# A minibinder against a *Streptococcus pneumoniae* ABC transporter ATP-binding protein

A phenylalanine on a β-strand, flanked by loops, is the landmark of this site on an ABC transporter ATP-binding protein from *Streptococcus pneumoniae*. The binder is a 64-residue, three-helix miniprotein. All structures and changes in binding described here are computed, not measured.

Target sequence: MATFIGRTNIIPANLEKRSDGAYIVFSDGYALRMPALDQVEEQAIHVSIRPEEFIKDESGDIEGTISDSVYLGLNTEYFIETGFASKIQVSEESTFEEELQKGNRIRLRINTQKLNIFSADGSQNLIKGVNHGM

Starting binder: HHFFSRRERRRLMRRLRREFREYRRMMGGYEDEEDEEELIQLFFIRLEHRGDYELARFLKEVYQ

Folding the sequences together gives this model.
């Protein structure tokens, strides 16, 4: 399926409460501390992450493999396989750096300041009106 | 993919417009074009979650 609807990555996960607060936990166990969710009860969720909020970072905690890339001029878009989701769309500005190709490994981190978190049934934004630390 | 008839498309379009308008009002706070795309994807998730697969499939067809 070439396109779904829109361009944000919406990924199922769970909100878990641990001794130090709320975590987003993805299907493969990858977990993110989310203080903005500390007052929200445990539940199944959807995490919305825009392509530009996946950030290429050699010290990042997400490993992936590029399954496709599309050069768009000033931006390059990648489709990436990870342990918690297939065909994650990632966008970065083109630079003088070498261009990554299909089959290349990549490390990423998520900009947790720019996530949206929704209830599993799509009825509620769980962090509406709250930017993390703002 | 199976085609919707002309009558089915008209019925589904009326229902889609009504239900999305109500959903947008319930969600509030969506102000720009990028937010609208996210809202449409969320609406799709909601339709599937409650088992409304016919309308979900139609939304997918219309939005493209």
């Amino acid at each position: 399926m070439a396109t779904f609807i829109g361009r944000t990555n919406i990924i199922p996960a769970n909100l878990e409460k641990r001794s130090d607060g709320a975590y987003i936990v993805f299907s493969d166990g990858y977990a993110l501390r989310m203080p903005a969710l500390d007052q929200v009860e445990e539940q199944a969720i959807h995490v919305s992450i825009r392509p530009e909020e996946f950030i290429k970072d050699e010290s990042g905690d997400i490993e992936g493999t590029i399954s496709d890339s599309v050069y768009l001029g000033l931006n390059t878009e990648y489709f990436i396989e990870t342990g918690f989701a297939s065909k994650i769309q990632v966008s970065e500005e083109s630079t003088f750096e070498e261009e990554l190709q299909k089959g290349n490994r990549i490390r990423l981190r998520i900009n947790t300041q720019k996530l949206n978190i929704f209830s599993a049934d799509g009825s509620q934004n769980l962090i509406k009106g709250v930017n993390h630390g703002m | 993919h199976h085609f919707f008839s002309r009558r089915e498309r008209r019925r589904l379009m009326r229902r889609l417009r009504r239900e999305f308008r109500e959903y947008r009002r319930m969600m509030g706070g969506y102000e720009d074009e990028e937010d609208e795309e996210e809202l449409i994807q969320l609406f799709f998730i909601r339709l599937e979650h409650r088992g409304d697969y016919e309308l979900a499939r139609f939304l997918k067809e219309v939005y493209q």

Substitutions are always in the binder, and each mutant is built on and compared with the best design so far.

## The target's Phe118 and its surroundings

With M27L and E37D in place, predicted binding rises sharply. Binder residue 27, in helix 1, moves from target Phe118 and Ser123 to Gln124. In helix 2, the shorter Asp37 adds hydrogen bonds to the target's Arg7 backbone and to the backbone and side chain of Thr8. These may anchor the helix, although neither substitution is tested alone. Both are carried forward.

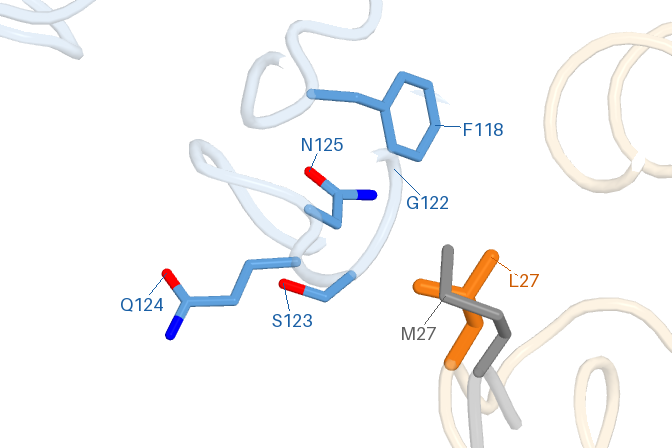
M27L near target Phe118, Ser123 and Gln124, with the old side chain gray, the new one orange and target residues blue. The close-ups each come from a single predicted structure, whose polar contacts are dashed; some don't hold up in repeat predictions, and the text doesn't count them.

What is modeled next is L42M, and it appears to enhance binding. In helix 2, Leu42 rests against target Ile10 and Phe118; methionine keeps both and also reaches target His46. Its flexible, unbranched chain probably fits this surface better. Binder Tyr30 also gains a hydrogen bond to target Asn125. Met42 is kept.

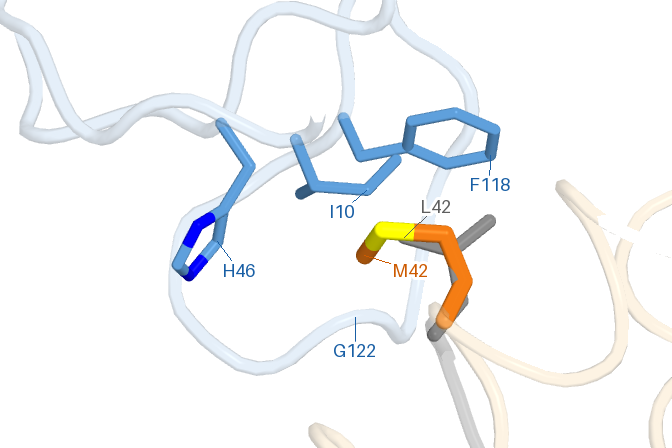
L42M beside target Ile10, His46 and Phe118.

The Y23F/M42L mutant looks like a much worse binder in prediction than the best design so far. Leu42 gives up target His46, and Phe23, in helix 1, lacks the hydroxyl that bonded to the backbone of target Gly122. Reverting residue 42 should only undo the preceding gain, so the hydroxyl probably matters too.

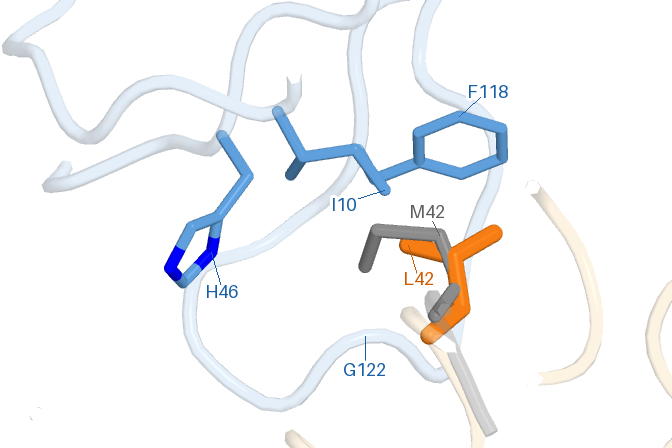
M42L beside target Ile10, His46 and Phe118.

## The target's N-terminal loop and adjoining strands

With Q41E and Y63V in place, predicted binding stays about level. Glu41, in helix 2, lacks glutamine's amide donor and loses the hydrogen bond to the target's Thr8 backbone. Val63, in helix 3, only grazes target Phe4, which tyrosine contacted. A new salt bridge from binder Asp37 to target Arg50 may compensate. Neither substitution is retained.

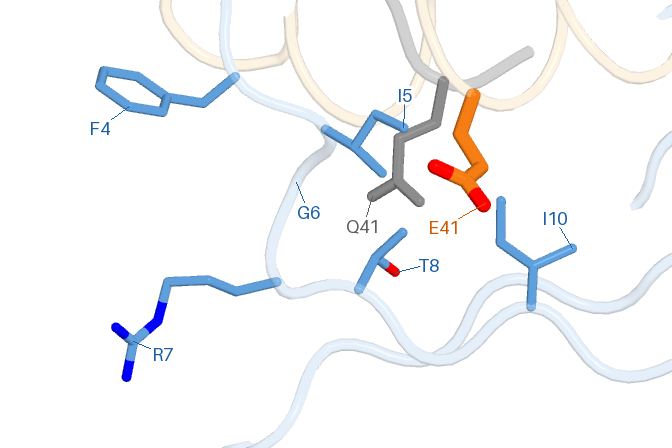
Q41E beside target Phe4, Ile5, Thr8 and Ile10.

Modeled together, M42L and K60R appear to impair binding. Leucine again falls short of target His46, while Arg60, in helix 3, leaves target Phe4 and merely brushes Ala2 and Thr3. The reversion at 42 could account for the decline.

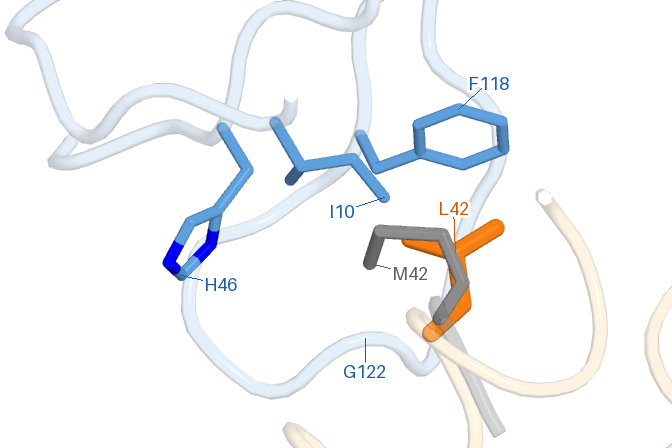
M42L among target Ile10, His46 and Phe118.

The F44T/K60R mutant is predicted to bind about as well as the best design so far, and is set aside. Binder Phe44, in helix 2, and Lys60 both lay against target Phe4; neither replacement holds a stable contact. Covering that ring seems dispensable, although a new salt bridge from binder Asp37 to target Arg7 may mask a cost.

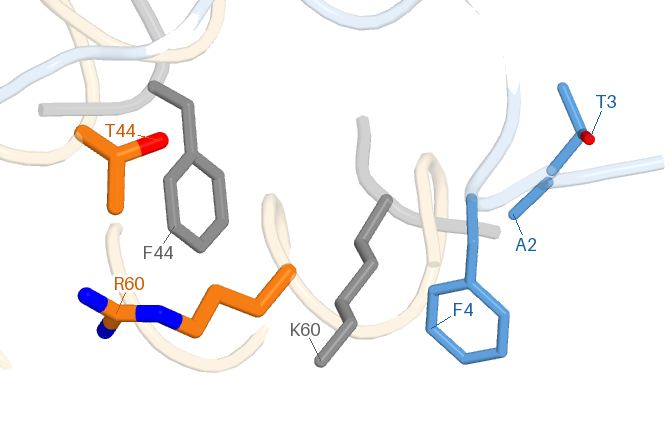
F44T and K60R near target Ala2, Thr3 and Phe4.

With D37F and F44I in place, computed binding is essentially unchanged, and neither is kept. Phe37 trades aspartate's hydrogen bonds for contact with target Gly6 and Arg7, while Ile44 loses target Phe4. The ring's packing may replace the polar contacts, so aspartate is apparently not essential.

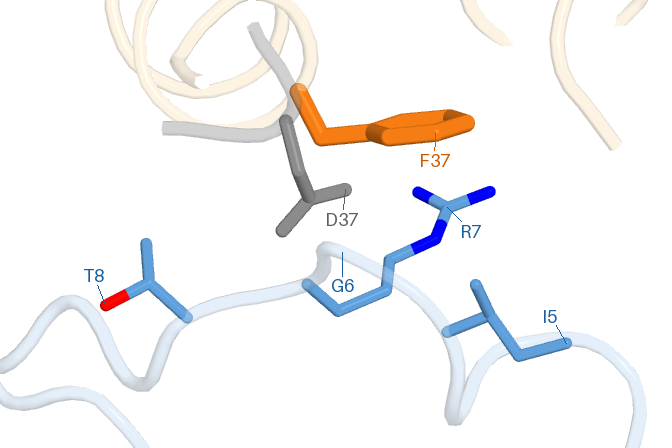
D37F against target Gly6, Arg7 and Thr8.

Modeling M42F with K60S suggests severely impaired binding. Phe42 keeps methionine's three partners and adds target Ser48, while Ser60 exchanges target Phe4 for a hydrogen bond to the Thr3 backbone. Binder Glu38 loses contact with target Phe118. A rigid ring may crowd this spot, though K60S could share the blame.

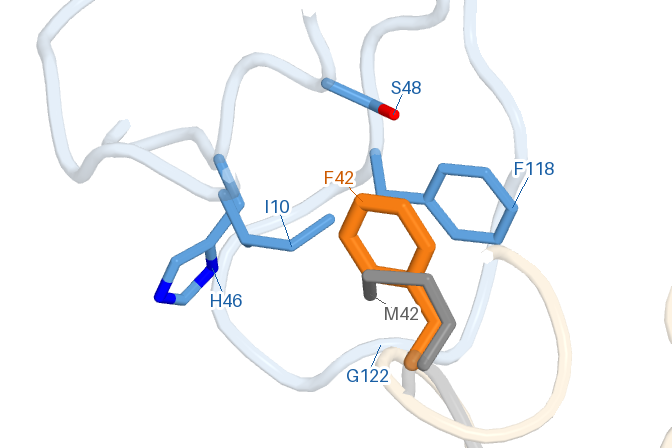
M42F among target Ile10, His46, Ser48 and Phe118.

## The target's Gly122 loop and central sheet

The Y23R/L59R mutant is expected to bind far less well than the best design so far. Arg23 still bonds to the target's Gly122 backbone and also reaches His132, but the binder shifts, losing helix 1 contacts with target Ser123 and Gln124. Residue 59, in helix 3, loses its marginal contact with target Phe4. A hydrogen bond alone seems not to replace tyrosine, though a charge at 59 might also disturb the fold.

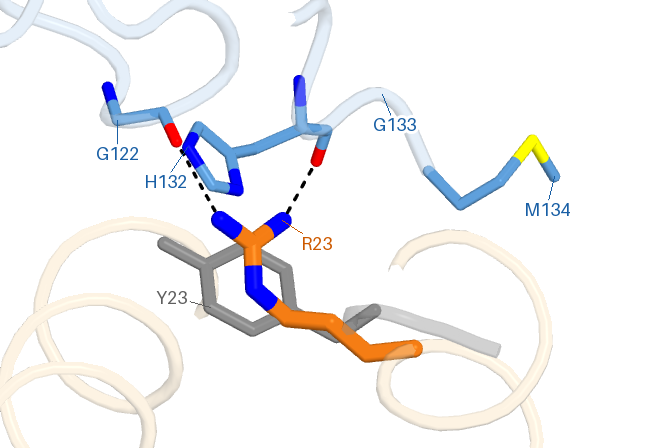
Y23R near target Gly122 and His132.

With I45W in place, predicted binding falls steeply. Ile45, in helix 2, sits against target His46, whereas tryptophan loses that contact and only skims target Ile10. The indole is probably too bulky to settle here.

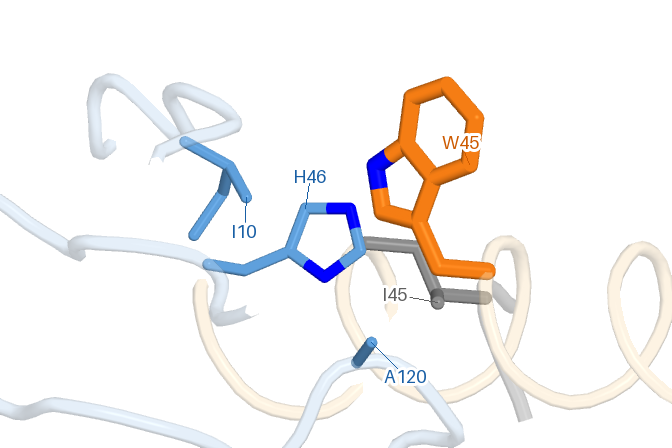
I45W near target Ile10, His46 and Ala120.

When Y23M and Q64R are modeled, binding appears greatly impaired. Met23 loses the hydrogen bond to target Gly122 and hardly reaches it, and binder Arg46 loses its bonds to target Asp121. The binder's terminal residue 64 had only faint contacts to give up, which points toward the missing tyrosine.

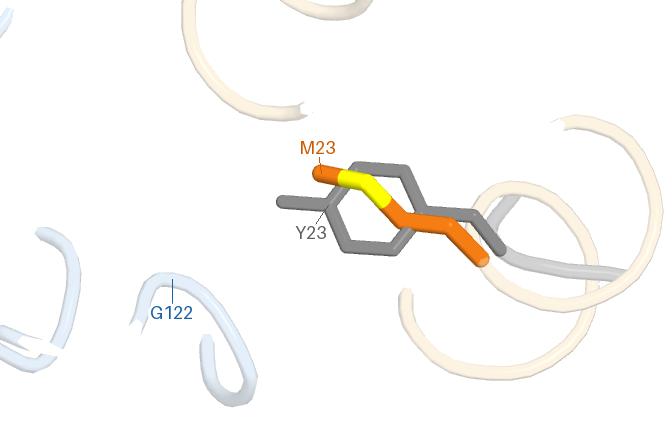
Y23M beside target Gly122.

The E34F/E38Q mutant looks, by prediction, much weaker than the best design so far. Binder loop residue 34, formerly just within reach of target Arg50, now lies on Asn116, Phe118 and Asn125. Gln38, in helix 2, keeps the hydrogen bond to target Ser48 but loses Asn116 and Phe118, and binder Tyr30 loses its Asn125 bond. Either the missing carboxylate or the intruding ring could be responsible.

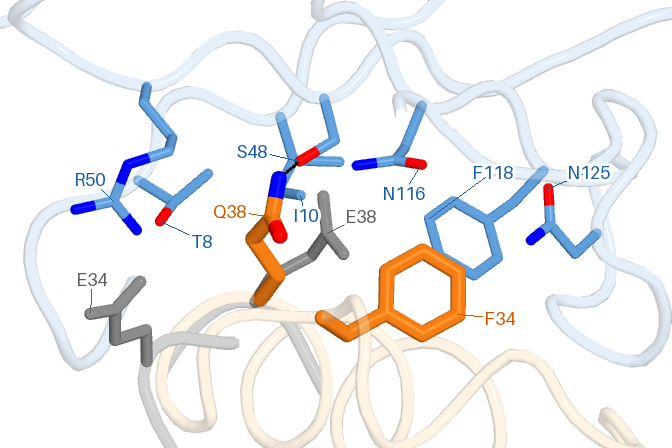
E34F and E38Q among target Ser48, Arg50, Asn116, Phe118 and Asn125.

## Around the rim of the site

With E34R and L59W in place, predicted binding holds steady, and neither is adopted. Arg34, like glutamate, scarcely meets target Arg50, and Trp59 has no lasting target contact. Both positions appear peripheral, which would explain why even a charge reversal is tolerated.

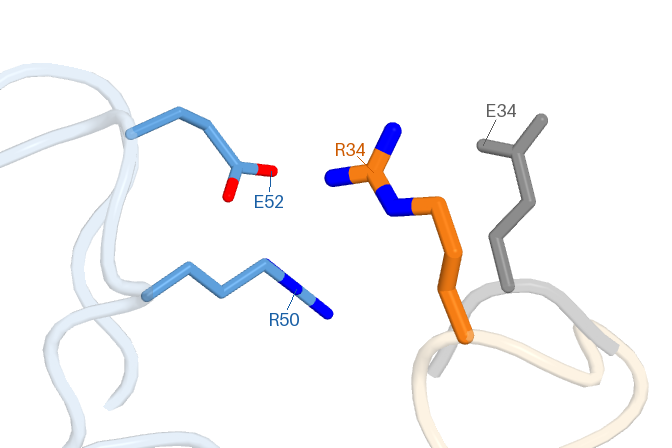
E34R near target Arg50 and Glu52.

The next model carries I45Y, which appears to impair binding. Tyr45 keeps target His46 and adds Ile10, yet binder Asp37 loses a hydrogen bond to target Thr8, as it does with tryptophan. An aromatic ring at 45 may nudge helix 2 out of position.

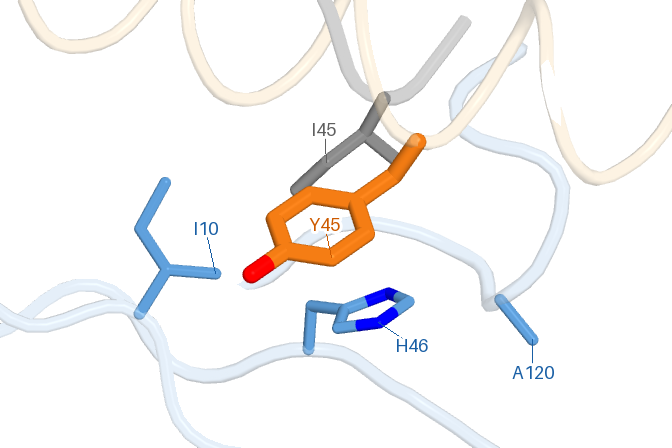
I45Y beside target Ile10, His46 and Ala120.

The E48K mutant is predicted to be neither better nor worse than the best design so far, and is not retained. Neither side chain at this helix 2 position engages the target consistently. Binder residues 40, 41 and 44 lose contact with target Phe4 at no apparent cost.

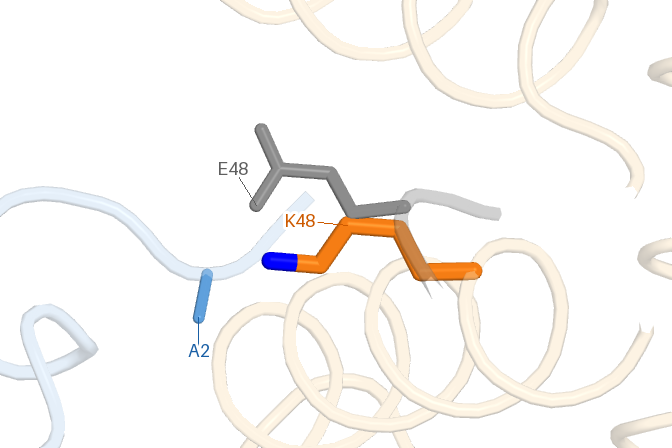
E48K near target Ala2.

With E33D and R46F in place, predicted binding rises. Binder loop residue 33 makes no stable target contact in either form. Phe46, in helix 2, keeps target Ser123 but forfeits arginine's salt bridge and backbone hydrogen bond to Asp121. Binder Asp37 exchanges two hydrogen bonds for a salt bridge with target Arg50. These contacts do not clearly explain the gain, and both substitutions go forward.

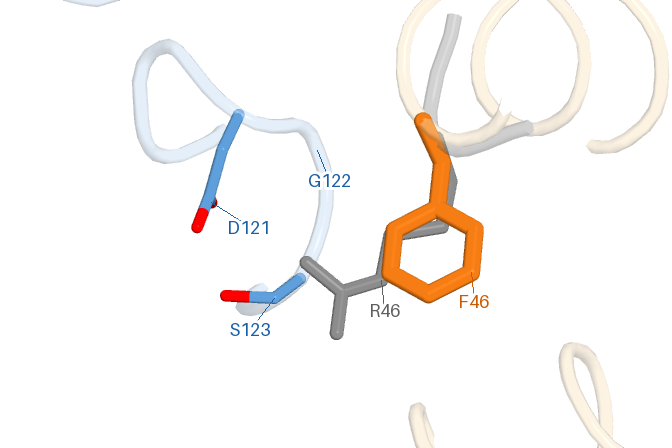
R46F beside target Asp121, Gly122 and Ser123.

Modeled as a pair, Q41H and Q64I appear to weaken binding. His41 bonds to the target backbone at Gly6 instead of Thr8, and Ile64 makes fuller contact with target Phe4. Binder Glu38 loses contact with target Thr8. Since Q41E also gives up the Thr8 bond without a net penalty, that loss alone is an insufficient explanation.

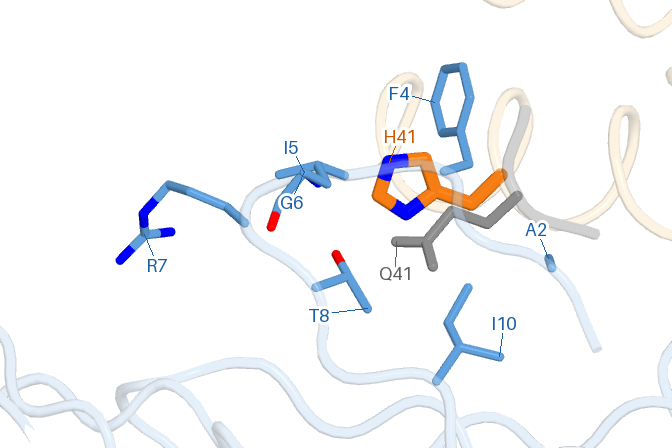
Q41H near target Phe4, Gly6, Thr8 and Ile10.

## The interface as a whole

The best design carries M27L, E33D, E37D, L42M and R46F. It has a confidently modeled interface and is predicted to bind far better than the starting design.

Final binder: HHFFSRRERRRLMRRLRREFREYRRMLGGYEDDEDEDELIQMFFIFLEHRGDYELARFLKEVYQ

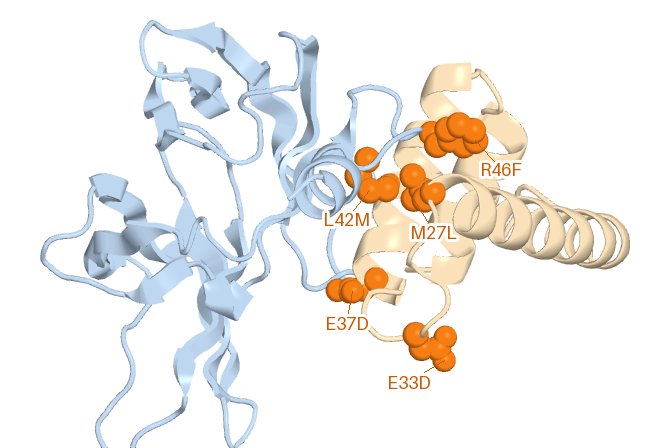
The final complex, with the target pale blue, the binder pale orange and side chains that differ from the start as orange spheres.

The predictions favor an interface built on helix 2, with flexible Met42 spanning target Ile10, His46 and Phe118, and compact Ile45 against target His46. Beside them, Glu38 accepts hydrogen bonds from target Ser48 and Asn116. In helix 1, tyrosine at 23 offers both a ring and a hydroxyl to target Gly122; every replacement fares poorly, although each comes with a second substitution.

Leu27 with Asp37, and Asp33 with Phe46, are favored as pairs. Contacts with target Phe4 and the salt bridge to target Asp121 seem optional, and charge at binder positions 34 and 48 appears to matter little. The models argue against aromatic residues at binder position 45 and, less directly, against phenylalanine at 42, replacing Tyr23, or disturbing the polar network around Glu38.